Side-chain swaps in a nanobody against a SET domain methyltransferase

The starting design is a 113-residue nanobody, modelled with its three CDR loops and part of its framework against a SET domain-containing protein-lysine N-methyltransferase from Verrucomicrobiota. All structures and outcomes here are computed, so statements about binding describe a predicted interface that no experiment has checked.

Starting nanobody: EVQLVESGGGVVQPGGSLRLSCVASRISIRRLMTAWYRQTPGNQRDWLATIIGSSFTSYADSVKGRFTVSRDNAKNTVYLQMNSLRPEDTALYYCRDLLYDYWGQGTLVTVSS

Target: MSKIQKWTAEDFEIRTSTIEGAGMGLFARHAIGKEDTIGYYTGEVITEKEFHDPNRPFSAYVMWVTKDHILVGEGPKANYTRYINHDDEPNAFLVVSSRWKTARFQALRDIEPGEEILFDYGEDYWE

Predicted structure:
Amino acid sequence: MSKIQKWTAEDFEIRTSTIEGAGMGLFARHAIGKEDTIGYYTGEVITEKEFHDPNRPFSAYVMWVTKDHILVGEGPKANYTRYINHDDEPNAFLVVSSRWKTARFQALRDIEPGEEILFDYGEDYWE
Amino acid sequence: EVQLVESGGGVVQPGGSLRLSCVASRISIRRLMTAWYRQTPGNQRDWLATIIGSSFTSYADSVKGRFTVSRDNAKNTVYLQMNSLRPEDTALYYCRDLLYDYWGQGTLVTVSS
């Protein structure tokens, strides 16, 4: 059974991040087990050239899946994972698949209810 | 707030090399996604190269094979090594933080005989 079916948007709360200056964050409503898939990053697909187009409005809500496949977490195609913020002491990690064009978050350790979900871009950003 | 300062620009002959530096303050460079751009008068800024993390790099076709982006976390600095410079590389060069959308003030590179 796929672990992506275990957790959905209703299992998380969006509220002010614990990270100063990060705006809104994503918080667990339930205990999340180590290695559970928290969710997949979704959005409009653009290329790096399109991302850097000066006529395109900037958004910090992006996920580089490959050099030419960037997910933009704006608008109705986005989901709750756009609110996952970065931290040096993460409780989640990012798994990027160039073959499947996906980026997903998995729990790095057990996450307690009420904890903010946090990941590290780090040196291991790509699979 | 993040601050980015470019340096290393100057005048160089065609075929020469320069290394540009982008020093970040108030945040560790290892947490930034950094890109280099250049701009000529009357034109929009053109993307050149991106570095994410320690090993993800990408380049615009116009500079691929001649320019290399890298970083030094201990110095909180991103570099753009520019080799085989051509007169059309003359421009104001900027670094940009892709996480918070901060830009440096630019450093001028002039390639002329």

Numbering runs sequentially along each chain rather than by an antibody scheme, and residues belong to the nanobody unless marked as the target's. At the start, Tyr37, Trp47, Thr50 and Ser58 gather around the helix carrying target Glu48 and His52. Met33, Ile52 and Leu98 meet target Trp64 on a strand, while Phe56 rests against target Lys67 and Trp126.

1. What does swapping Asp101 to Asn in CDR3 do? Predicted binding is stronger, and this candidate becomes the best design so far. Both side chains lie against target Phe58, while Arg31 loses contact with target Asp88. A neutral amide might suit an aromatic neighbor better than a carboxylate does, but the contacts show no clear reason for the gain.

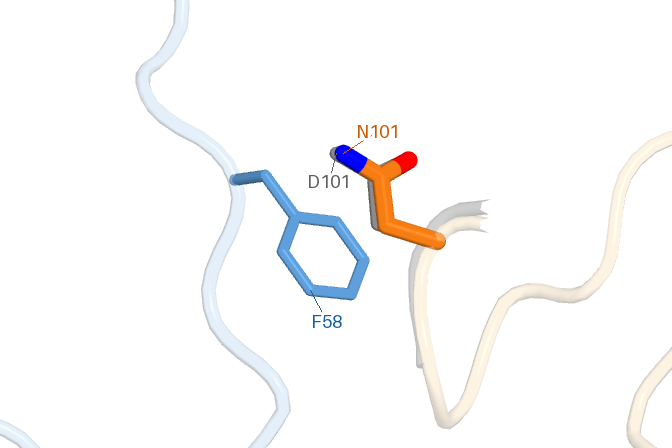
Asp101 to Asn beside target Phe58, with the old side chain in gray, the new one in orange and the target in blue. Here and below, any dashes link polar atoms that lie close in one sampled model; a bond that most other predictions lack is treated as absent in the text.

2. How does the design fare with Thr57 to Ile in CDR2 and Leu99 to Arg in CDR3? The predicted effect is positive, and both swaps are carried forward. Position 57 makes no lasting contact in either form. Arg99 leans on target Tyr121 as leucine did and adds a hydrogen bond to it. That bond is a plausible source of the gain, although this candidate does not separate the swaps.

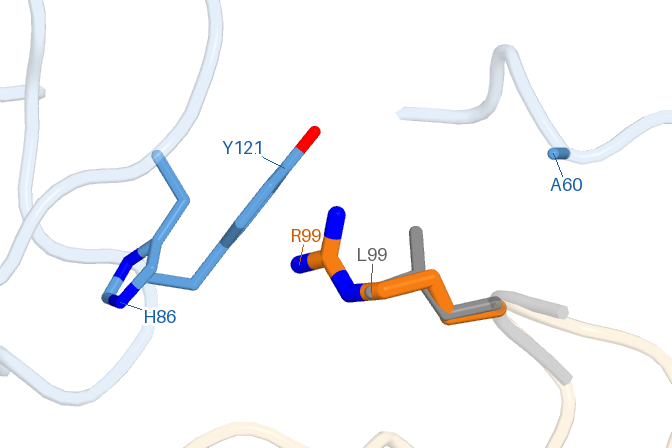
Leu99 to Arg, with target Ala60, His86 and Tyr121.

3. Does Tyr59 to Val in CDR2 make a difference? The swap is predicted to be neutral, so Tyr59 stays. The tyrosine only grazes target Lys67, and valine has no steady partner, which suggests a peripheral position. Elsewhere, Met33 gains contact with target Tyr121 and Ser55 with target Trp126, to no net benefit.

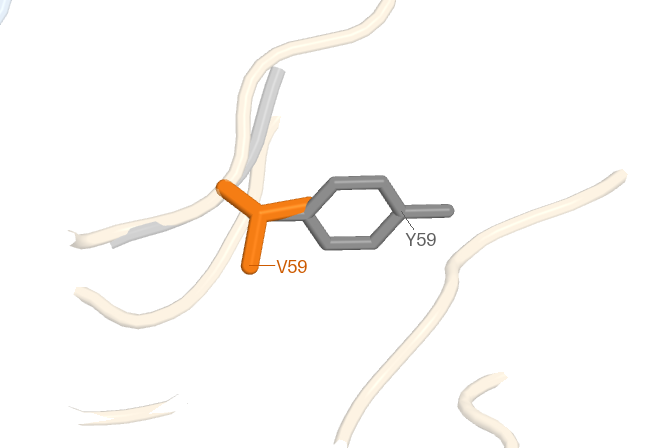
Tyr59 to Val, with no target residue near enough to draw.

4. What follows from Ile52 to Lys in CDR2? It is expected to reduce affinity and is dropped. Isoleucine sits against target Trp64. Lysine leaves that ring to lie along target Tyr121, hydrogen bond to its backbone and form a salt bridge with target Asp124. Asp61 also pairs with target Lys67, but Met33 and Phe56 lose touch with target Val62 and Thr66, respectively. The new polar contacts apparently cannot repay the lost packing.

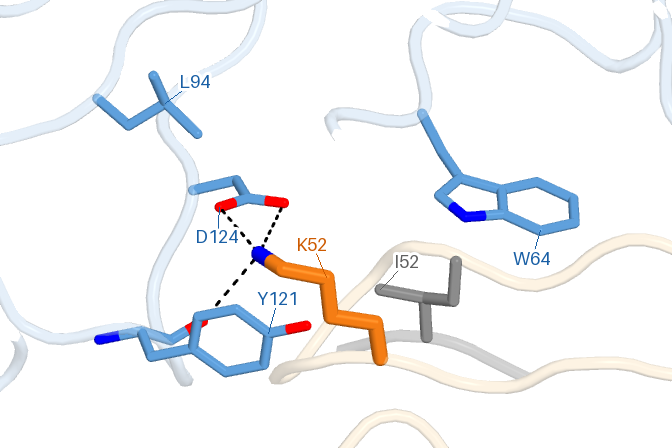
Ile52 to Lys, with target Trp64, Leu94, Tyr121 and Asp124.

5. With Ile57 and Arg99 in place, what does reverting Asn101 to Asp do? Predicted binding is about the same, and Asn101 is retained. Either residue contacts target Phe58. The earlier advantage of asparagine does not reappear, so it may depend on the surrounding sequence.

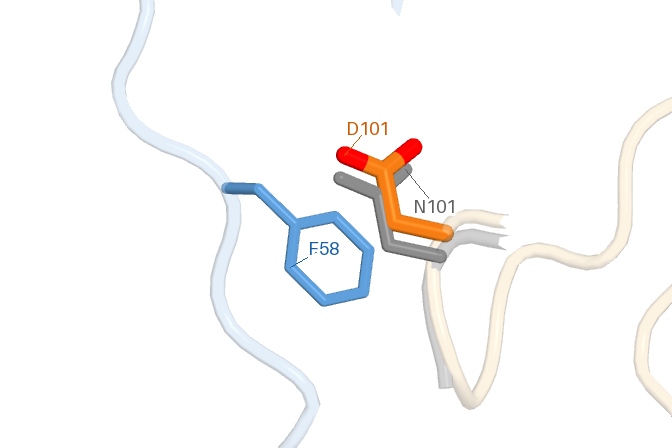
Asn101 to Asp beside target Phe58.

6. How does Tyr100 to Phe in CDR3 compare with the best design so far? The predicted effect is neutral, and the swap is not adopted. Both rings merely brush target Phe58, so the tyrosine hydroxyl seems to contribute little.

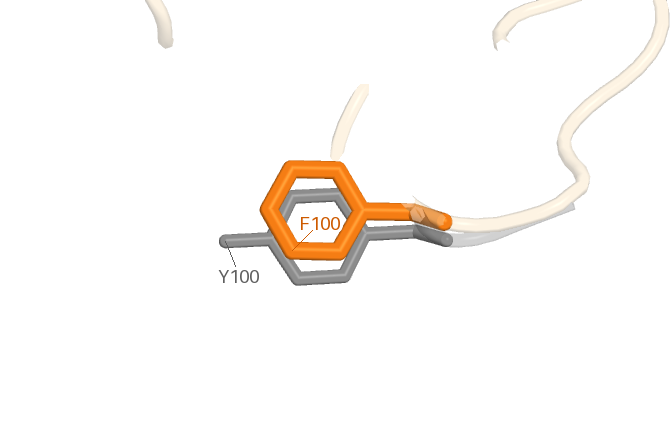
Tyr100 to Phe, with no target residue close enough to show.

7. What happens when Met33 to Ile in CDR1 accompanies Arg99 to Asn? Predicted binding is much weaker, and neither swap is kept. Position 33 exchanges target Val62 for target Tyr121. The shorter Asn99 loses arginine's hydrogen bond and packing with target Tyr121, only skimming that residue and target His86. Arg96 gains contact with target Phe58. Losing arginine's reach is a likely cost, though the branched isoleucine may share the blame.

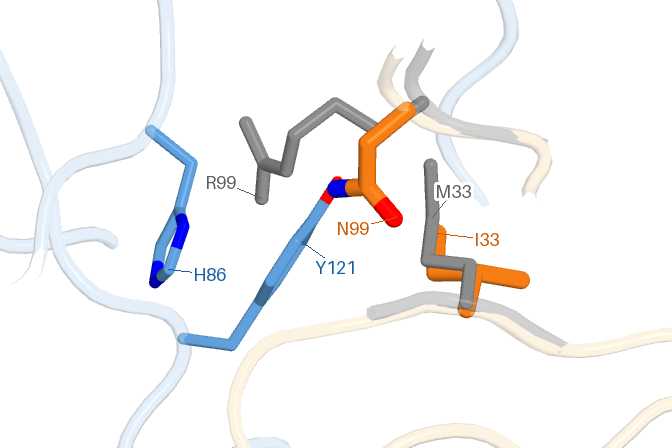
Arg99 to Asn and Met33 to Ile near target His86 and Tyr121, with the old binder laid onto the new pose.

8. What comes of pairing Arg30 to Leu in CDR1 with Tyr59 to Asp? The pair is computed to be strongly unfavorable and is discarded. Arg30 forms salt bridges with target Asp120 and Glu123, whereas leucine just grazes target His86 and Asp88. Asp59 lightly touches target Glu48 and Lys67. The nanobody shifts, breaking the hydrogen bond from Thr50 to target Glu48 and the contact between Phe56 and target Thr66. Removing a positive charge from an acidic patch could be responsible, as could adding a negative one near target Glu48.

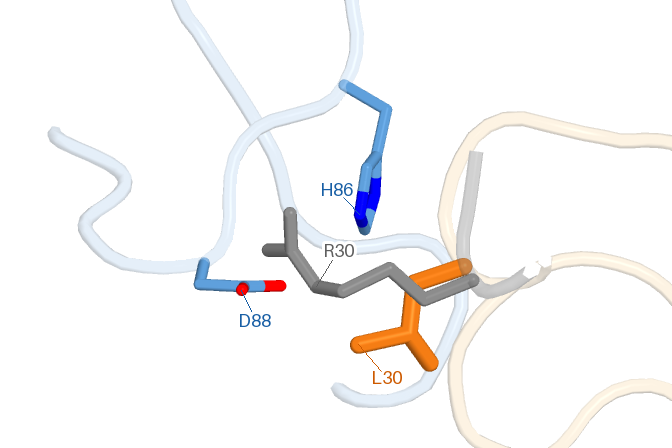
Arg30 to Leu near target His86 and Asp88, with the old binder overlaid on the new pose.

9. How does CDR2 respond to Ser54 to Arg together with Ser58 to Lys? The predicted effect is strongly negative, so both serines stay. Ser54 hydrogen bonds to target Asp124 through backbone and side chain, and Ser58 to target Glu48. Arg54 instead pairs with target Asp120, while Lys58 hardly reaches its old partner. In the shifted pose, Ile52 and Phe56 gain target Tyr121 and Arg31 moves from target His86 to target Ile19, but Arg30 loses target Asp120 and Thr50 its bond to target Glu48. Small hydroxyl groups may fit where long charged chains cannot, though neither swap is tested alone.

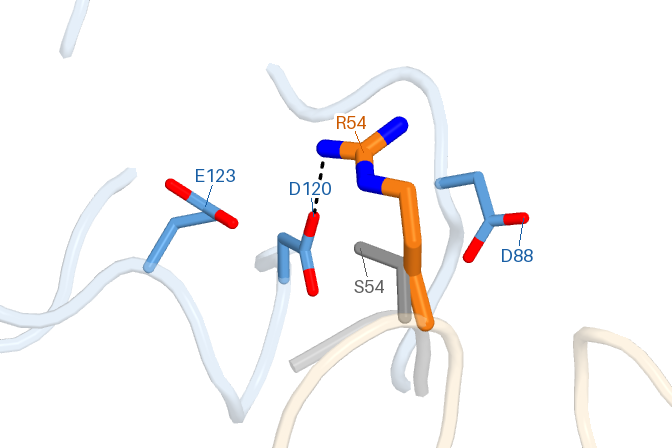
Ser54 to Arg near target Asp88, Asp120 and Glu123, with the old binder laid onto the new pose.

10. Does Ser55 to Thr in CDR2 change anything? Predicted binding is essentially unchanged, and Ser55 remains. Serine makes glancing contact with target Asp124 and Trp126, and threonine only with the latter. The extra methyl group seems to find little to do.

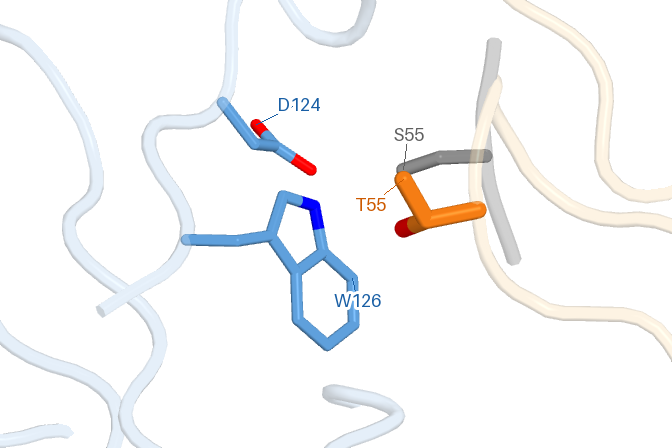
Ser55 to Thr, with target Asp124 and Trp126.

11. What if Arg99 to Leu and Asn101 to Asp are made together? This candidate is predicted to be deleterious and is set aside. Leu99 gives up the hydrogen bond and packing with target Tyr121 for faint contact with target Phe58 and Ala60, and Met33 loses target Val62. Asp101 still rests on target Phe58. Since Asn101 to Asp alone is neutral in candidate 5, the loss of Arg99 is the likely cause.

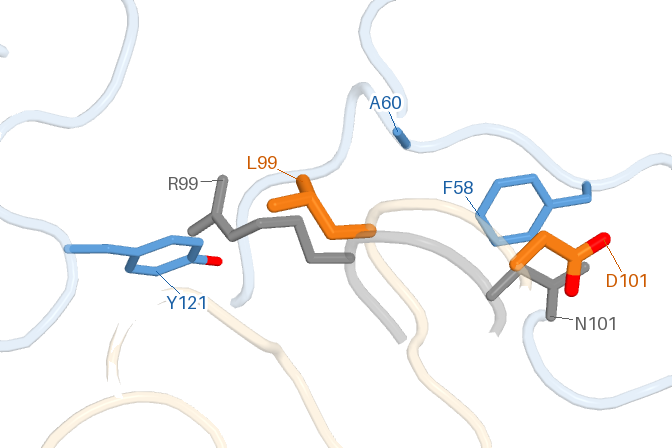
Arg99 to Leu and Asn101 to Asp, with target Phe58, Ala60 and Tyr121.

12. What is the effect of Met33 to Ala? The swap is expected to enhance affinity and joins the best design so far. Methionine touches target Val62, whereas alanine has no steady contact, and Ser55 now settles against target Trp126. A smaller side chain may let neighboring loops seat more comfortably, but the contacts alone do not establish why it helps.

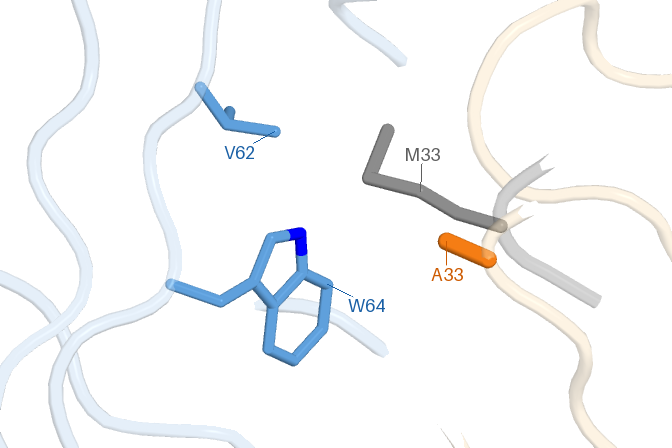
Met33 to Ala, with target Val62 and Trp64.

13. How do Phe56 to His in CDR2 and Arg99 to Gln fare together? Predicted binding is far weaker, and both are rejected. Phe56 spreads across target Glu48, Trp64, Thr66, Lys67 and Trp126, of which the smaller, more polar histidine keeps only target Trp64. Gln99 only brushes target Tyr121, where arginine lay snugly. Arg30 gains a salt bridge to target Asp88, and Ser55 bonds to target Asp124 as the Ser54 backbone lets go of it. Lost packing at either swapped position could explain the drop.

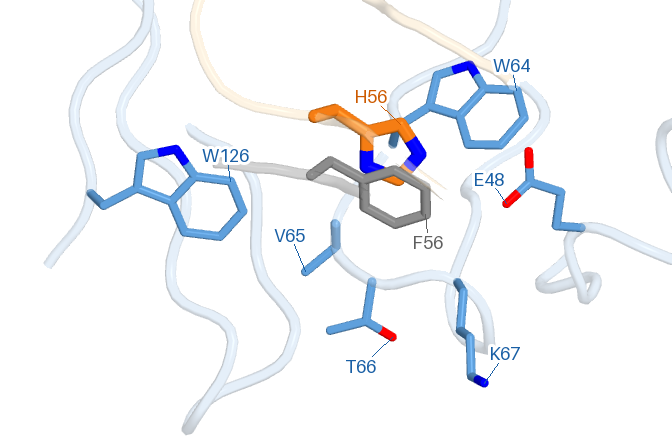
Phe56 to His, with target Glu48, Trp64, Val65, Thr66, Lys67 and Trp126.

14. What does Tyr100 to Arg bring? It is computed to be neutral and is not carried forward. A slight touch on target Tyr121 becomes a slight touch on target Phe58, consistent with a position at the rim. Arg30 loses its salt bridge to target Asp120 and Ser54 its hydrogen bonds to target Asp124, and the contacts do not explain why this costs so little.

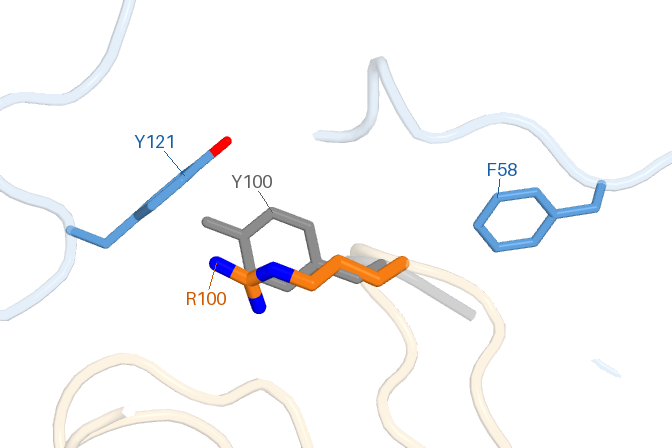
Tyr100 to Arg, with target Phe58 and Tyr121.

15. Where do Arg31 to Leu in CDR1 and Tyr100 to Val lead? The pair is computed to be favorable, giving a new best design so far. Arg31 gives up salt bridges to target Asp88 and Asp120 and contact with target His86 and Tyr121, and neither new side chain steadily touches the target. However, Arg30 picks up target Asp88, Leu32 meets target Tyr121 and Thr50 meets target Trp64, while Leu98 leaves target His52. The benefit may come from neighbors rearranging, and it cannot be assigned to either swap.

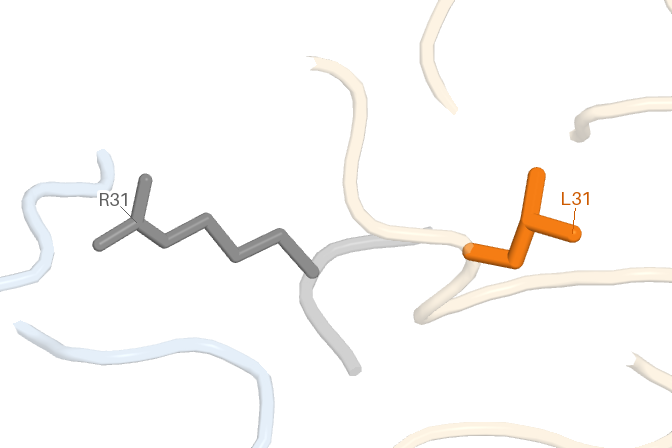
Arg31 to Leu, with the old binder overlaid on the new pose and no target residue near enough to draw.

16. Does Ile52 to Leu matter? It is expected to reduce affinity sharply, so Ile52 stays. Both isomers contact target Trp64 and Tyr121, but with leucine, Leu32 loses target Tyr121 and Ser54 loses its backbone-mediated hydrogen bonds with target Asp124. Isoleucine's branching close to the backbone may help hold these neighbors in place.

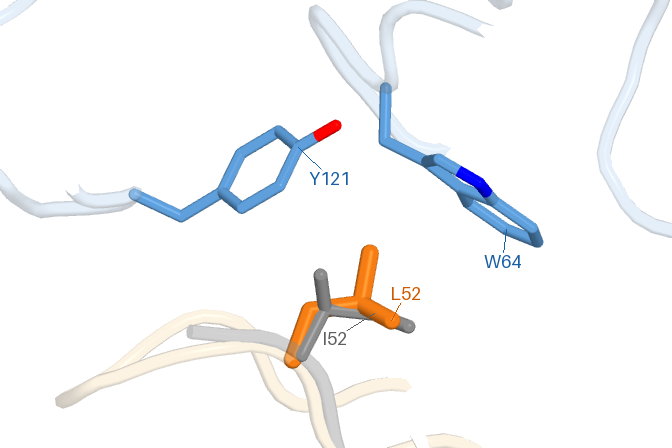
Ile52 to Leu near target Trp64 and Tyr121, with the old binder laid onto the new pose.

17. What results from Leu98 to Met in CDR3? The swap is predicted to be highly deleterious, and Leu98 is kept. Both residues nestle against target Phe51 and Trp64, though Phe56 loses target Trp126. Flexible methionine may fill this aromatic site less well than branched leucine, but the contacts hardly account for so large a loss.

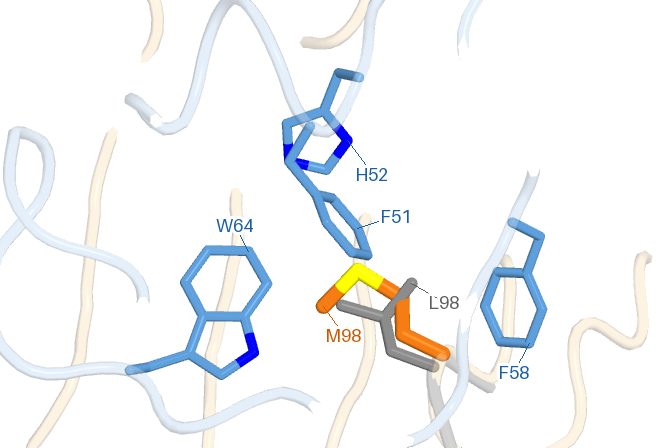
Leu98 to Met, with target Phe51, His52, Phe58 and Trp64.

The best design overall is candidate 15, whose predicted binding is far stronger than the start's and whose interface is modelled with confidence. It carries Arg31 to Leu, Met33 to Ala, Thr57 to Ile, Leu99 to Arg, Tyr100 to Val and Asp101 to Asn.

Final nanobody: EVQLVESGGGVVQPGGSLRLSCVASRISIRLLATAWYRQTPGNQRDWLATIIGSSFISYADSVKGRFTVSRDNAKNTVYLQMNSLRPEDTALYYCRDLRVNYWGQGTLVTVSS

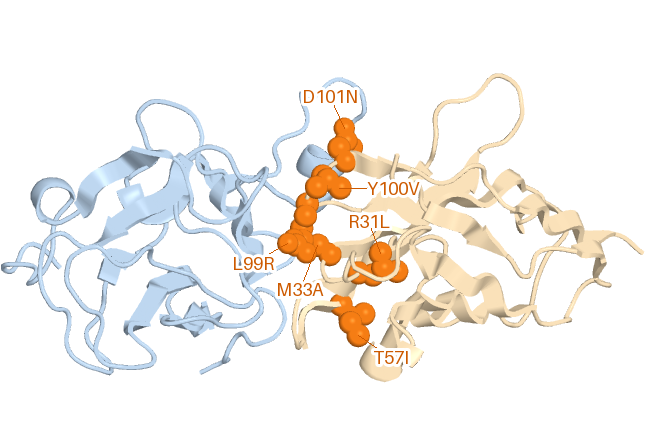
The whole final complex, with the target in pale blue, the binder in pale orange and side chains that differ from the start as orange spheres.

The predictions favor precisely shaped hydrophobic side chains around target Trp64: isoleucine at 52, leucine at 98 and probably phenylalanine at 56. They also favor a small residue at 33 and a long arginine at 99 against target Tyr121. Tyr37, Trp47 and Thr50 hold target His52 in both the starting and final models, though they are never varied.

On the less certain evidence of paired swaps, the predictions favor a positive Arg30 facing target Asp88 and Asp120, and small hydrogen-bonding serines at 54 and 58 for target Asp124 and Glu48. Position 31 does not need its charge, and positions 55, 100 and 101 allow some variety. The models argue against trading core packing for salt bridges, placing long cationic side chains at 54 and 58 together, and assuming that similar hydrophobic residues are interchangeable at 52 or 98.